The target is Tubulin-folding cofactor D-like, from Solanaceae, possibly a single domain of it: MEAQTAVFCSSDLEALSTKLKRSKDFLKLYAGITKLGDISSMSEPISIQAFSHLLTLLTHRYPKIRKVSAEQVYIVLLQNDTLVPRDKLEKALEIISETCWEGDVKEAKGKRLELCAMCNLDVDTYQMVRSGAELTCRL

The starting binder is an antibody Fv: VH: DVHLQESGPGLVKPSQSLSLTCYVTGYSIEMFLRKTWIRQFPGNKLEWMGYISLTGSKNYNPSLKNRISITRDTSKNQFFLKLNSVTAEDTASYYCAALVMLPGRLKDYWGQGTTLTVSS VL: QIVLTQSPAIMSASPGEKVTLTCSASSTLKNNKFYWYQQKPGSSPKLWIYSTSNLASGVPARFSGSGSGTSYSLTISSLEAEDGASYFCHQRNNGPYTFGGGTKLEIK

Co-folded model of the target and the binder:
Amino acid sequence: MEAQTAVFCSSDLEALSTKLKRSKDFLKLYAGITKLGDISSMSEPISIQAFSHLLTLLTHRYPKIRKVSAEQVYIVLLQNDTLVPRDKLEKALEIISETCWEGDVKEAKGKRLELCAMCNLDVDTYQMVRSGAELTCRL
Amino acid sequence: DVHLQESGPGLVKPSQSLSLTCYVTGYSIEMFLRKTWIRQFPGNKLEWMGYISLTGSKNYNPSLKNRISITRDTSKNQFFLKLNSVTAEDTASYYCAALVMLPGRLKDYWGQGTTLTVSS
Amino acid sequence: QIVLTQSPAIMSASPGEKVTLTCSASSTLKNNKFYWYQQKPGSSPKLWIYSTSNLASGVPARFSGSGSGTSYSLTISSLEAEDGASYFCHQRNNGPYTFGGGTKLEIK
């Protein structure tokens, strides 16, 4: 996908996220996770929206999808230094690397919440979730 | 493939310093959360010596903290151990190790080890 | 410093037997800070079980880990010849990080 340079709009991103939640096709899921990772390394505001969707996949019903999503989160945090404060980066990466994402989904949910609490989001530039702080990482 | 290999002098005299290098291929050490040194004494006892983290923070075994220095050079893809004022009790096999985060690859990477003898 | 005690230092068992190795900690550990390593002669230690109960990549399903607090175990449900090795417990709960003295598992 080396020729893809198009800028996603927010509605295209929501459509991708919806497909990833419903799909049973692991190849499409893997490709979508990679796409969310690529977008998460781009400029604000789309990068933050994509990252928020990527974080929700850490609790996906399929264990392998949780694993692949965690791999992508790790890479994104190294590529985009605005997502987590520098003094929290090591702790965030430690959480990702030490969690068994293919294991108990209850543990994955707890670890996702810890990661979300560390996210350095500029609330002034990003929209809140429809039912509260669900769309963006809650701090 | 990620590969770690230790290199050092093999023999050091008492009261001198030992210096070891961990050579890394197949991945950038900037991706390693903790660049770690571990040694194994005759009789197989393992001792964690310390690490330098991804951001440059250092964490040393207190029994060594006045003698140990761990550093890195990301441009060479290497990290280093220096241990000052060695004695015969520092004779051991020395391992470099790294944690590479990819959840489906939850394992440490270890070098093959290098034996260091402290002898007159 | 947290002391990890493994007993016995040497254990023998036959192929097909169930084997349990134990590790006792001098103070309570968090389960996500407890690990097992396998080491064969002439090789470096290999991460075998992480976070008390999760198998590292490539570890056979006959291995399992359990425990909490100060008491941990590694179990092999049906011993195979290639399982002969030294097994070390390890904690990263508090610095300095420490290893147990190891149990050498010998195959009869």

The site is largely helical. It offers the acidic Glu71, Glu90, Glu94 and Glu98, the nonpolar surfaces of Ala70, Tyr74, Leu78, Leu93 and Ile96, and a loop running from Thr99 to Glu102. Binder residues are marked VH or VL and numbered sequentially along each chain; unmarked residues belong to the target. All structures and binding effects here are computed, and none is measured. Each variant is compared with the reference, the best design up to that point.

Problem: VH Pro103, in CDR-H3, rests against Ala70 and Glu71. What follows from changing proline 103 to arginine?

Solution: A large predicted gain, making this the reference. VH Arg103 hydrogen-bonds to Glu71 through its backbone, and VH Arg105 gains a salt bridge to Glu102. VH Val100 meets Tyr74, while VH Ser57 replaces VH Thr55 in bonding to Glu90. Removing proline frees a backbone NH and loosens the loop, which probably matters more than the added charge.

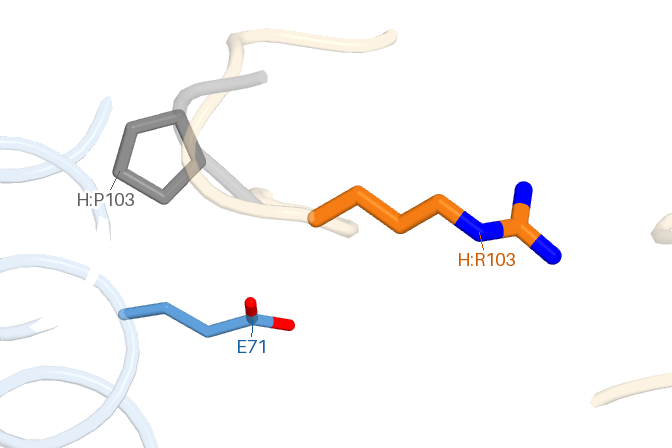
VH proline 103 to arginine near Glu71, with the old binder laid onto the new pose; the old side chain is gray, the new one orange and target residues blue. Dashes in these pictures mark polar contacts in a single prediction; only those that persist from model to model count as bonds in the text.

Problem: VH Arg34, in CDR-H1, forms a salt bridge with Glu94, and the backbone of VH Gly104 bonds to Glu71. What if arginine 34 goes to glycine and glycine 104 to methionine?

Solution: Computed binding goes down sharply, and no reliable pose emerges. Losing the charge pair or adding bulk to CDR-H3 could each be responsible.

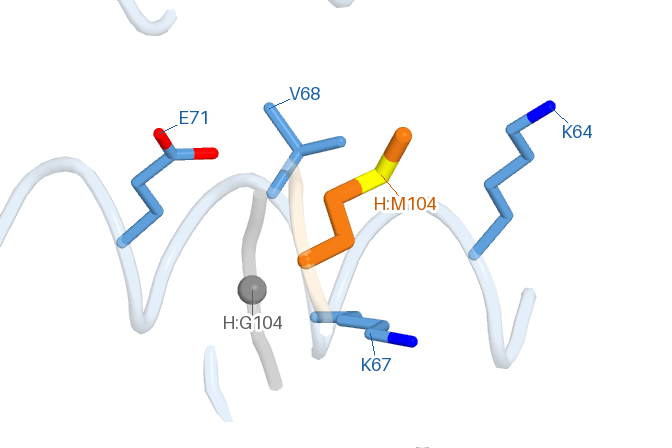
VH glycine 104 to methionine, with Lys64, Lys67, Val68 and Glu71.

Problem: VH Arg103 and VH Gly104 both hold Glu71 by their backbones. How does swapping arginine 103 to tyrosine and glycine 104 to asparagine fare?

Solution: The variant is predicted to bind much more weakly. Both backbone bonds survive, and VH Asn104 presses on Lys67 and Val68, but VH Arg105 loses Glu102 and VH Leu106 leaves Glu98. The new side chains may displace the rest of the loop.

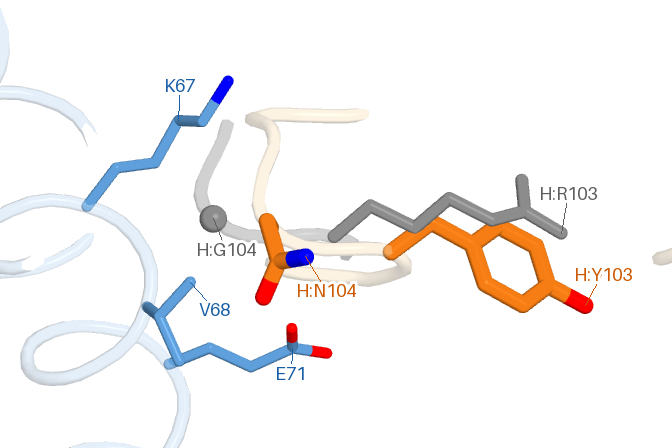
VH arginine 103 to tyrosine and glycine 104 to asparagine, with Lys67, Val68 and Glu71.

Problem: VL Lys33, in CDR-L1, pairs with Glu94 but lies near the like-charged Lys91. What comes of VL lysine 33 to tyrosine, together with arginine 103 to glycine at the VH backbone contact with Glu71?

Solution: The pair is predicted to be beneficial, and both swaps enter the reference. VL Tyr33 lies against Glu94 and hydrogen-bonds to it, plausibly sparing the repulsion from Lys91. VH Gly103 keeps its backbone bond, which evidently needs no arginine. VH Arg105 also settles against Lys67, while VL Ser51 loses a bond to the Glu98 backbone. Neither swap can be credited alone.

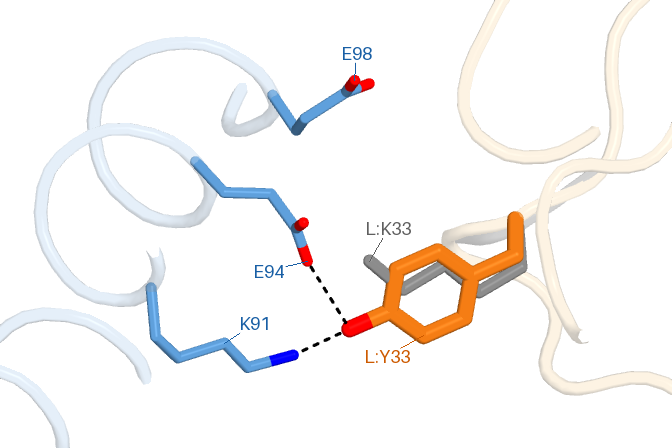
VL lysine 33 to tyrosine, with Lys91, Glu94 and Glu98.

Problem: VH Met31, in CDR-H1, touches Leu78 and makes a backbone bond to Tyr74, while VH Gly104 bonds to Glu71. What about methionine 31 to valine with glycine 104 to aspartate?

Solution: A large predicted loss, with no dependable pose. Valine may fall short of Leu78, and aspartate would bring negative charge close to Glu71.

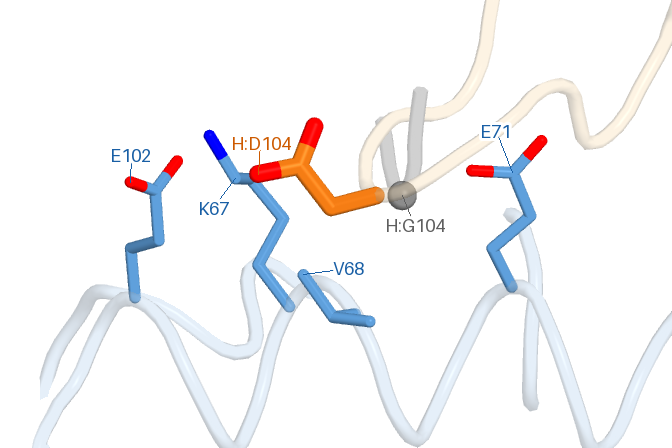
VH glycine 104 to aspartate, laid onto the earlier design's pose, with Lys67, Val68, Glu71 and Glu102.

Problem: VH Ser53, in CDR-H2, sits against Glu90 and hydrogen-bonds to it. What does serine 53 to glutamate do?

Solution: It is predicted to weaken binding. VH Glu53 still touches Glu90, but the hydrogen bond is gone and the two carboxylates probably repel.

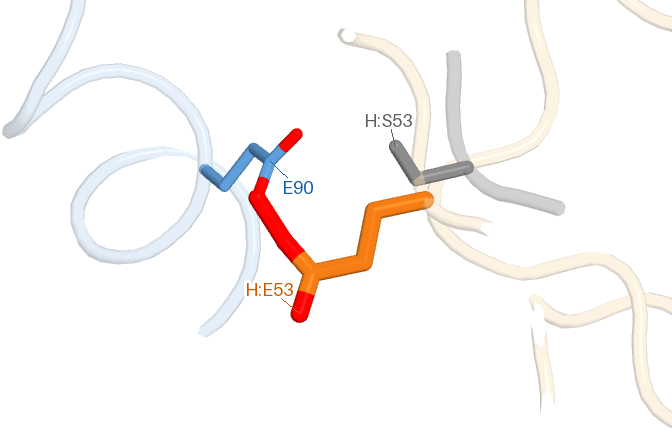
VH serine 53 to glutamate, with Glu90.

Problem: VH Leu99, in CDR-H3, only grazes Tyr74 and Glu98, while VL Arg92, in CDR-L3, forms a salt bridge with Glu98. What if VH leucine 99 goes to tyrosine and VL arginine 92 to lysine?

Solution: Computed binding falls steeply. VH Tyr99 packs against Glu98 and hydrogen-bonds to it, but VL Lys92 finds no lasting contact and VH Leu106 slips off Glu98. A neutral hydroxyl may be a poor substitute for a positive partner there.

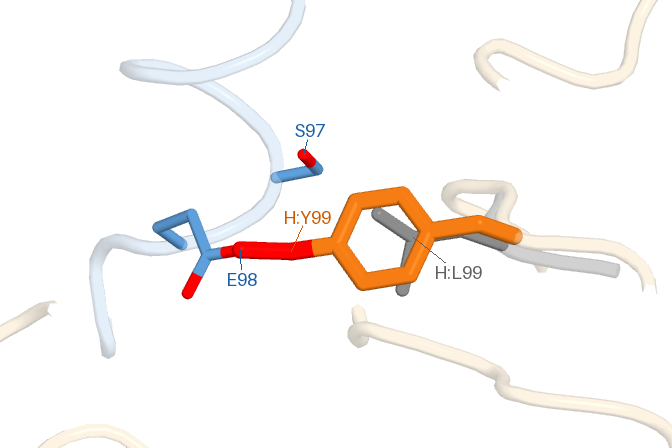
VH leucine 99 to tyrosine, with Ser97 and Glu98.

Problem: VH Arg34 pairs with Glu94, and VH Leu106, in CDR-H3, covers Ser97 and Glu98. What is the effect of arginine 34 to isoleucine with leucine 106 to alanine?

Solution: The pair is predicted to be strongly deleterious, and the complex cannot be placed with confidence. Isoleucine cannot form the salt bridge and alanine offers less packing surface, so either may contribute.

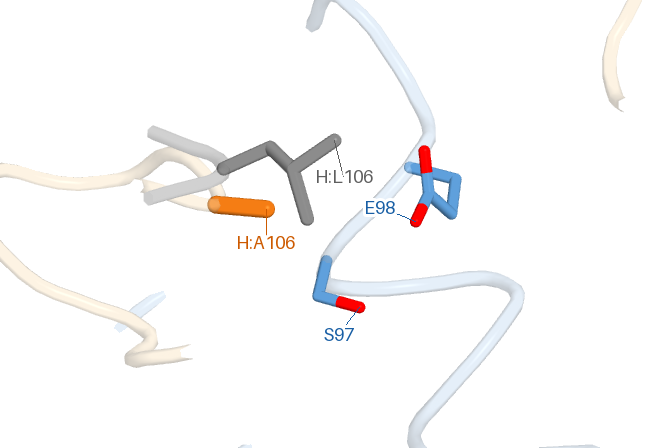
VH leucine 106 to alanine, with Ser97 and Glu98.

Problem: VH Ser57, in CDR-H2, hydrogen-bonds to Glu90, as the VH Gly104 backbone does to Glu71. How do serine 57 to lysine and glycine 104 to alanine turn out?

Solution: Much weaker binding is predicted. Despite its complementary charge, VH Lys57 hardly reaches Glu90. VH Ala104 keeps the backbone bond and touches Lys67, Val68 and Glu71, but VH Leu106 loses Glu98. Even a methyl group may shift the loop, though the lost serine bond could also matter.

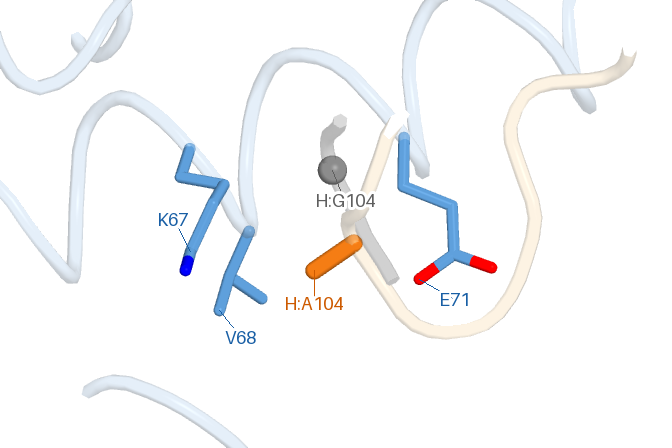
VH glycine 104 to alanine, with Lys67, Val68 and Glu71.

Problem: VH Met31 contacts Tyr74 and Leu78, and VH Leu106 lies on Ser97 and Glu98. What happens with methionine 31 to histidine and leucine 106 to tryptophan?

Solution: The predicted loss is large, and the pose is uncertain. Rigid rings may fit badly where flexible aliphatic chains sat, but the two effects cannot be separated.

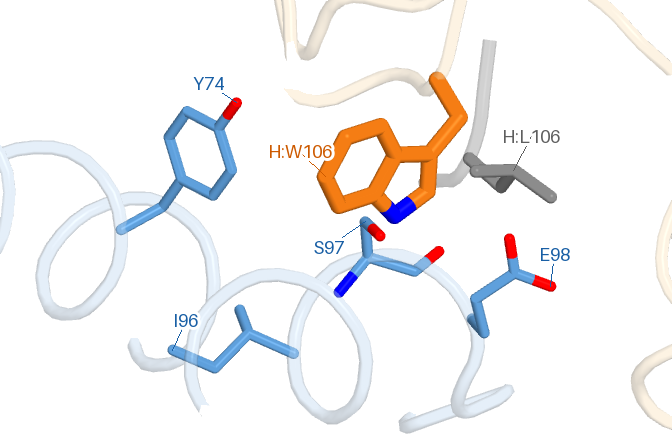
VH leucine 106 to tryptophan, with Tyr74, Ile96, Ser97 and Glu98.

Problem: VH Gly104 meets Glu71 through its backbone. What does glycine 104 to serine do on its own?

Solution: Computed binding drops sharply. VH Ser104 touches Lys67 and loses the Glu71 bond. VH Val100 leaves Tyr74 and VH Arg105 leaves Lys67, although VL Ser51 regains the Glu98 backbone. This isolated swap suggests the loop needs glycine's small size or backbone freedom, which fits the other replacements at this position.

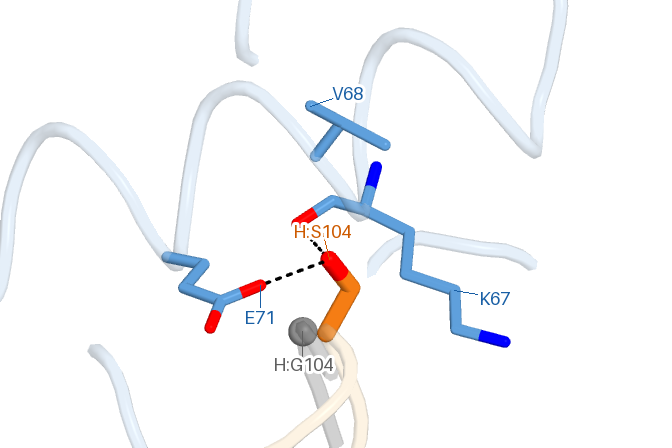
VH glycine 104 to serine, with Lys67, Val68 and Glu71.

Problem: VH Arg105 bridges to Glu102 while lying against the like-charged Lys67, and VH Leu106 covers Ser97 and Glu98. What results from arginine 105 to lysine with leucine 106 to isoleucine?

Solution: These swaps are predicted to weaken binding greatly. VH Lys105 keeps Lys67 but loses Glu102, VH Ile106 keeps only Ser97, and VH Val100 leaves Tyr74. Reach and branching appear to matter even when the chemical class is preserved.

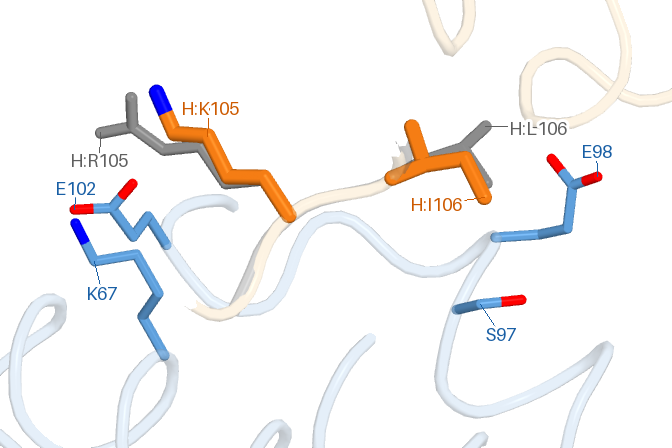
VH arginine 105 to lysine and leucine 106 to isoleucine, with Lys67, Ser97, Glu98 and Glu102.

Problem: VH Thr55, in CDR-H2, brushes Leu89 and Glu90, and VL Gly95, in CDR-L3, has no stable contact. What about VH threonine 55 to leucine with VL glycine 95 to tyrosine?

Solution: The variant is predicted to be neutral, so the reference stands. VH Leu55 packs against Leu89 and Glu90 and makes a backbone bond to the latter, but VH Ser57 loses its own, perhaps cancelling the benefit. VL Tyr95 does not engage the target.

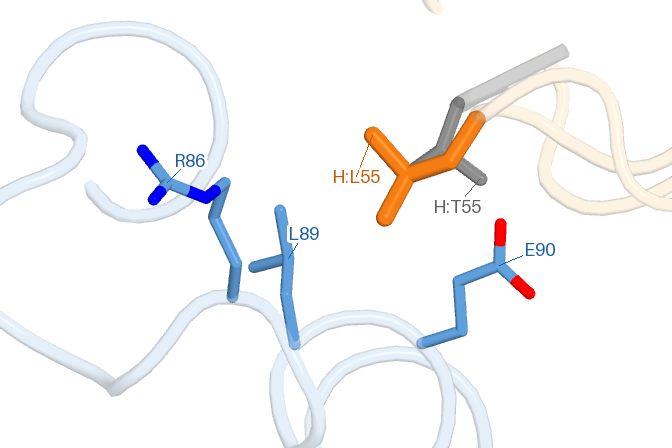
VH threonine 55 to leucine, with Arg86, Leu89 and Glu90.

Problem: VH Leu33, in CDR-H1, packs against Leu93 and Glu94 and makes a backbone bond to Tyr74, whereas VH Leu102 scarcely meets Glu71. What if leucine 33 goes to glycine and leucine 102 to methionine?

Solution: Computed binding goes far down, without a trustworthy pose. Stripping away the well-packed VH Leu33 side chain is the likelier cause, though it is not tested alone.

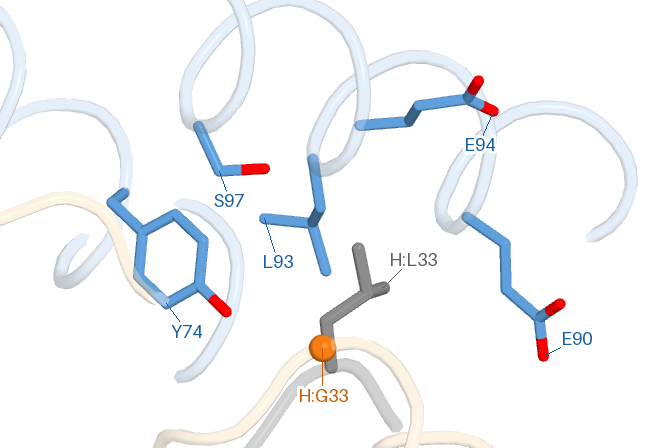
VH leucine 33 to glycine, with Tyr74, Glu90, Leu93, Glu94 and Ser97.

Problem: VH Leu99 skims Tyr74 and Glu98, and VH Val100 rests on Tyr74. How does leucine 99 to arginine with valine 100 to glycine fare?

Solution: The variant is predicted to bind more tightly and becomes the reference. VH Arg99 forms a salt bridge with Glu98, while VL Arg92 gives up its own and VL Tyr35 stops packing there. VH Gly100 only grazes Tyr74 and Ser97. Arginine may be a better-placed partner for Glu98, with glycine easing the fit, but their shares are unknown.

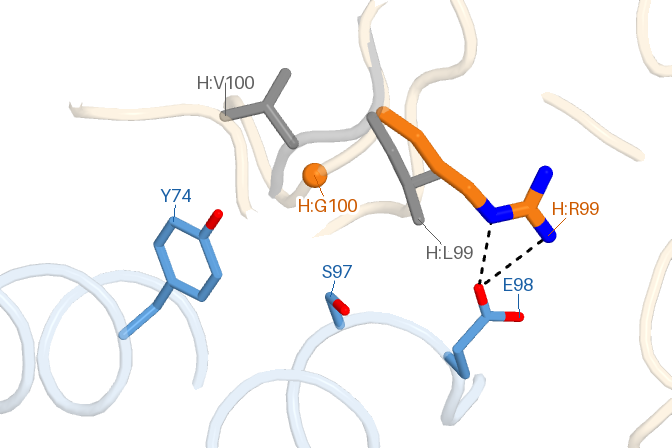
VH leucine 99 to arginine and valine 100 to glycine, with Tyr74, Ser97 and Glu98.

Problem: VL Tyr35, in CDR-L1, hydrogen-bonds to Glu98. What does tyrosine 35 to asparagine change?

Solution: Computed binding holds about level, and the reference keeps tyrosine. VL Asn35 makes no persistent contact, but VL Arg92 gains salt bridges to Glu94 and Glu98, which may compensate.

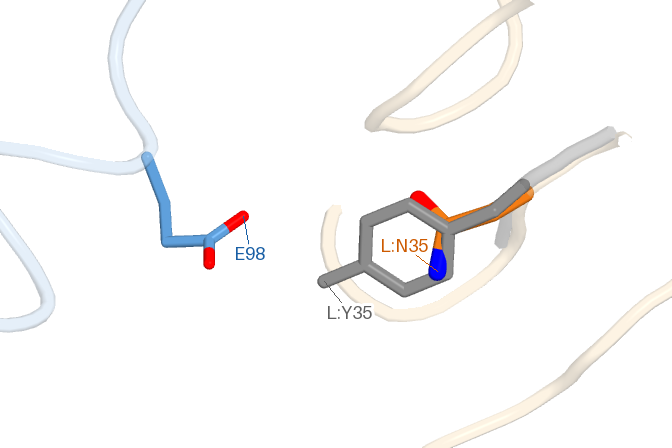
VL tyrosine 35 to asparagine, with Glu98.

Problem: VH Met101, in CDR-H3, lies across Ala70, Tyr74, Ile96 and Ser97. What follows from methionine 101 to threonine?

Solution: A large predicted loss. VH Thr101 reaches only Ser97, apparently too short to fill this mostly nonpolar patch. VH Ser57 also loses Glu90 and VH Arg105 leaves Lys67, although VL Tyr35 packs against Glu98 again.

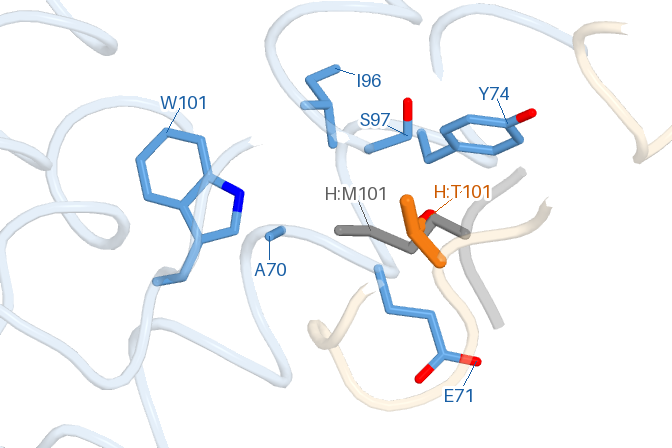
VH methionine 101 to threonine, with Ala70, Glu71, Tyr74, Ile96, Ser97 and Trp101.

The best design carries VH leucine 99 to arginine, valine 100 to glycine and proline 103 to glycine, plus VL lysine 33 to tyrosine. It has a confidently modelled interface and is predicted to bind much more tightly than the start: VH: DVHLQESGPGLVKPSQSLSLTCYVTGYSIEMFLRKTWIRQFPGNKLEWMGYISLTGSKNYNPSLKNRISITRDTSKNQFFLKLNSVTAEDTASYYCAARGMLGGRLKDYWGQGTTLTVSS VL: QIVLTQSPAIMSASPGEKVTLTCSASSTLKNNYFYWYQQKPGSSPKLWIYSTSNLASGVPARFSGSGSGTSYSLTISSLEAEDGASYFCHQRNNGPYTFGGGTKLEIK

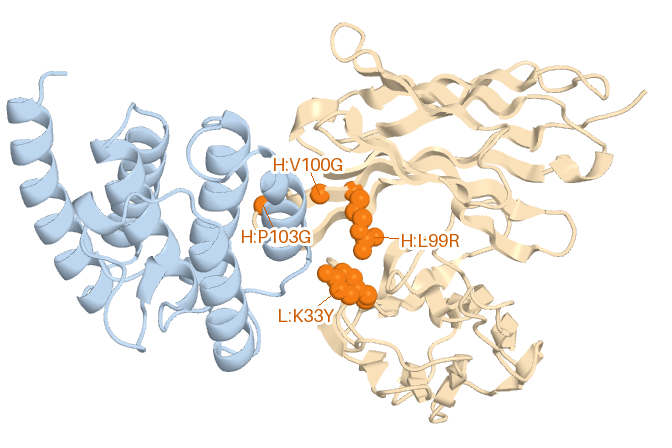
The whole final complex, target pale blue and binder pale orange, with side chains that differ from the start as orange spheres.

The predictions favor a binder that fills the nonpolar patch and supplies partners for the surrounding glutamates. Single swaps give the clearest support to a long hydrophobic side chain at VH 101, glycine at VH 104, a residue other than proline at VH 103 for backbone bonding to Glu71, and a small hydrogen-bond donor at VH 53 facing Glu90.

Paired swaps, less decisively, favor arginines at VH 34, 99 and 105 for Glu94, Glu98 and Glu102, with glycine at VH 100. They also favor aliphatic packing from VH Met31, Leu33 and Leu106, and tyrosine at VL 33, where Lys91 adjoins Glu94. VH 55, VL 35 and VL 95 appear more tolerant. The predictions argue against acidic groups beside the glutamates, any side chain at VH 104, shortening the hydrophobic anchors, and assuming that lysine can stand in for arginine.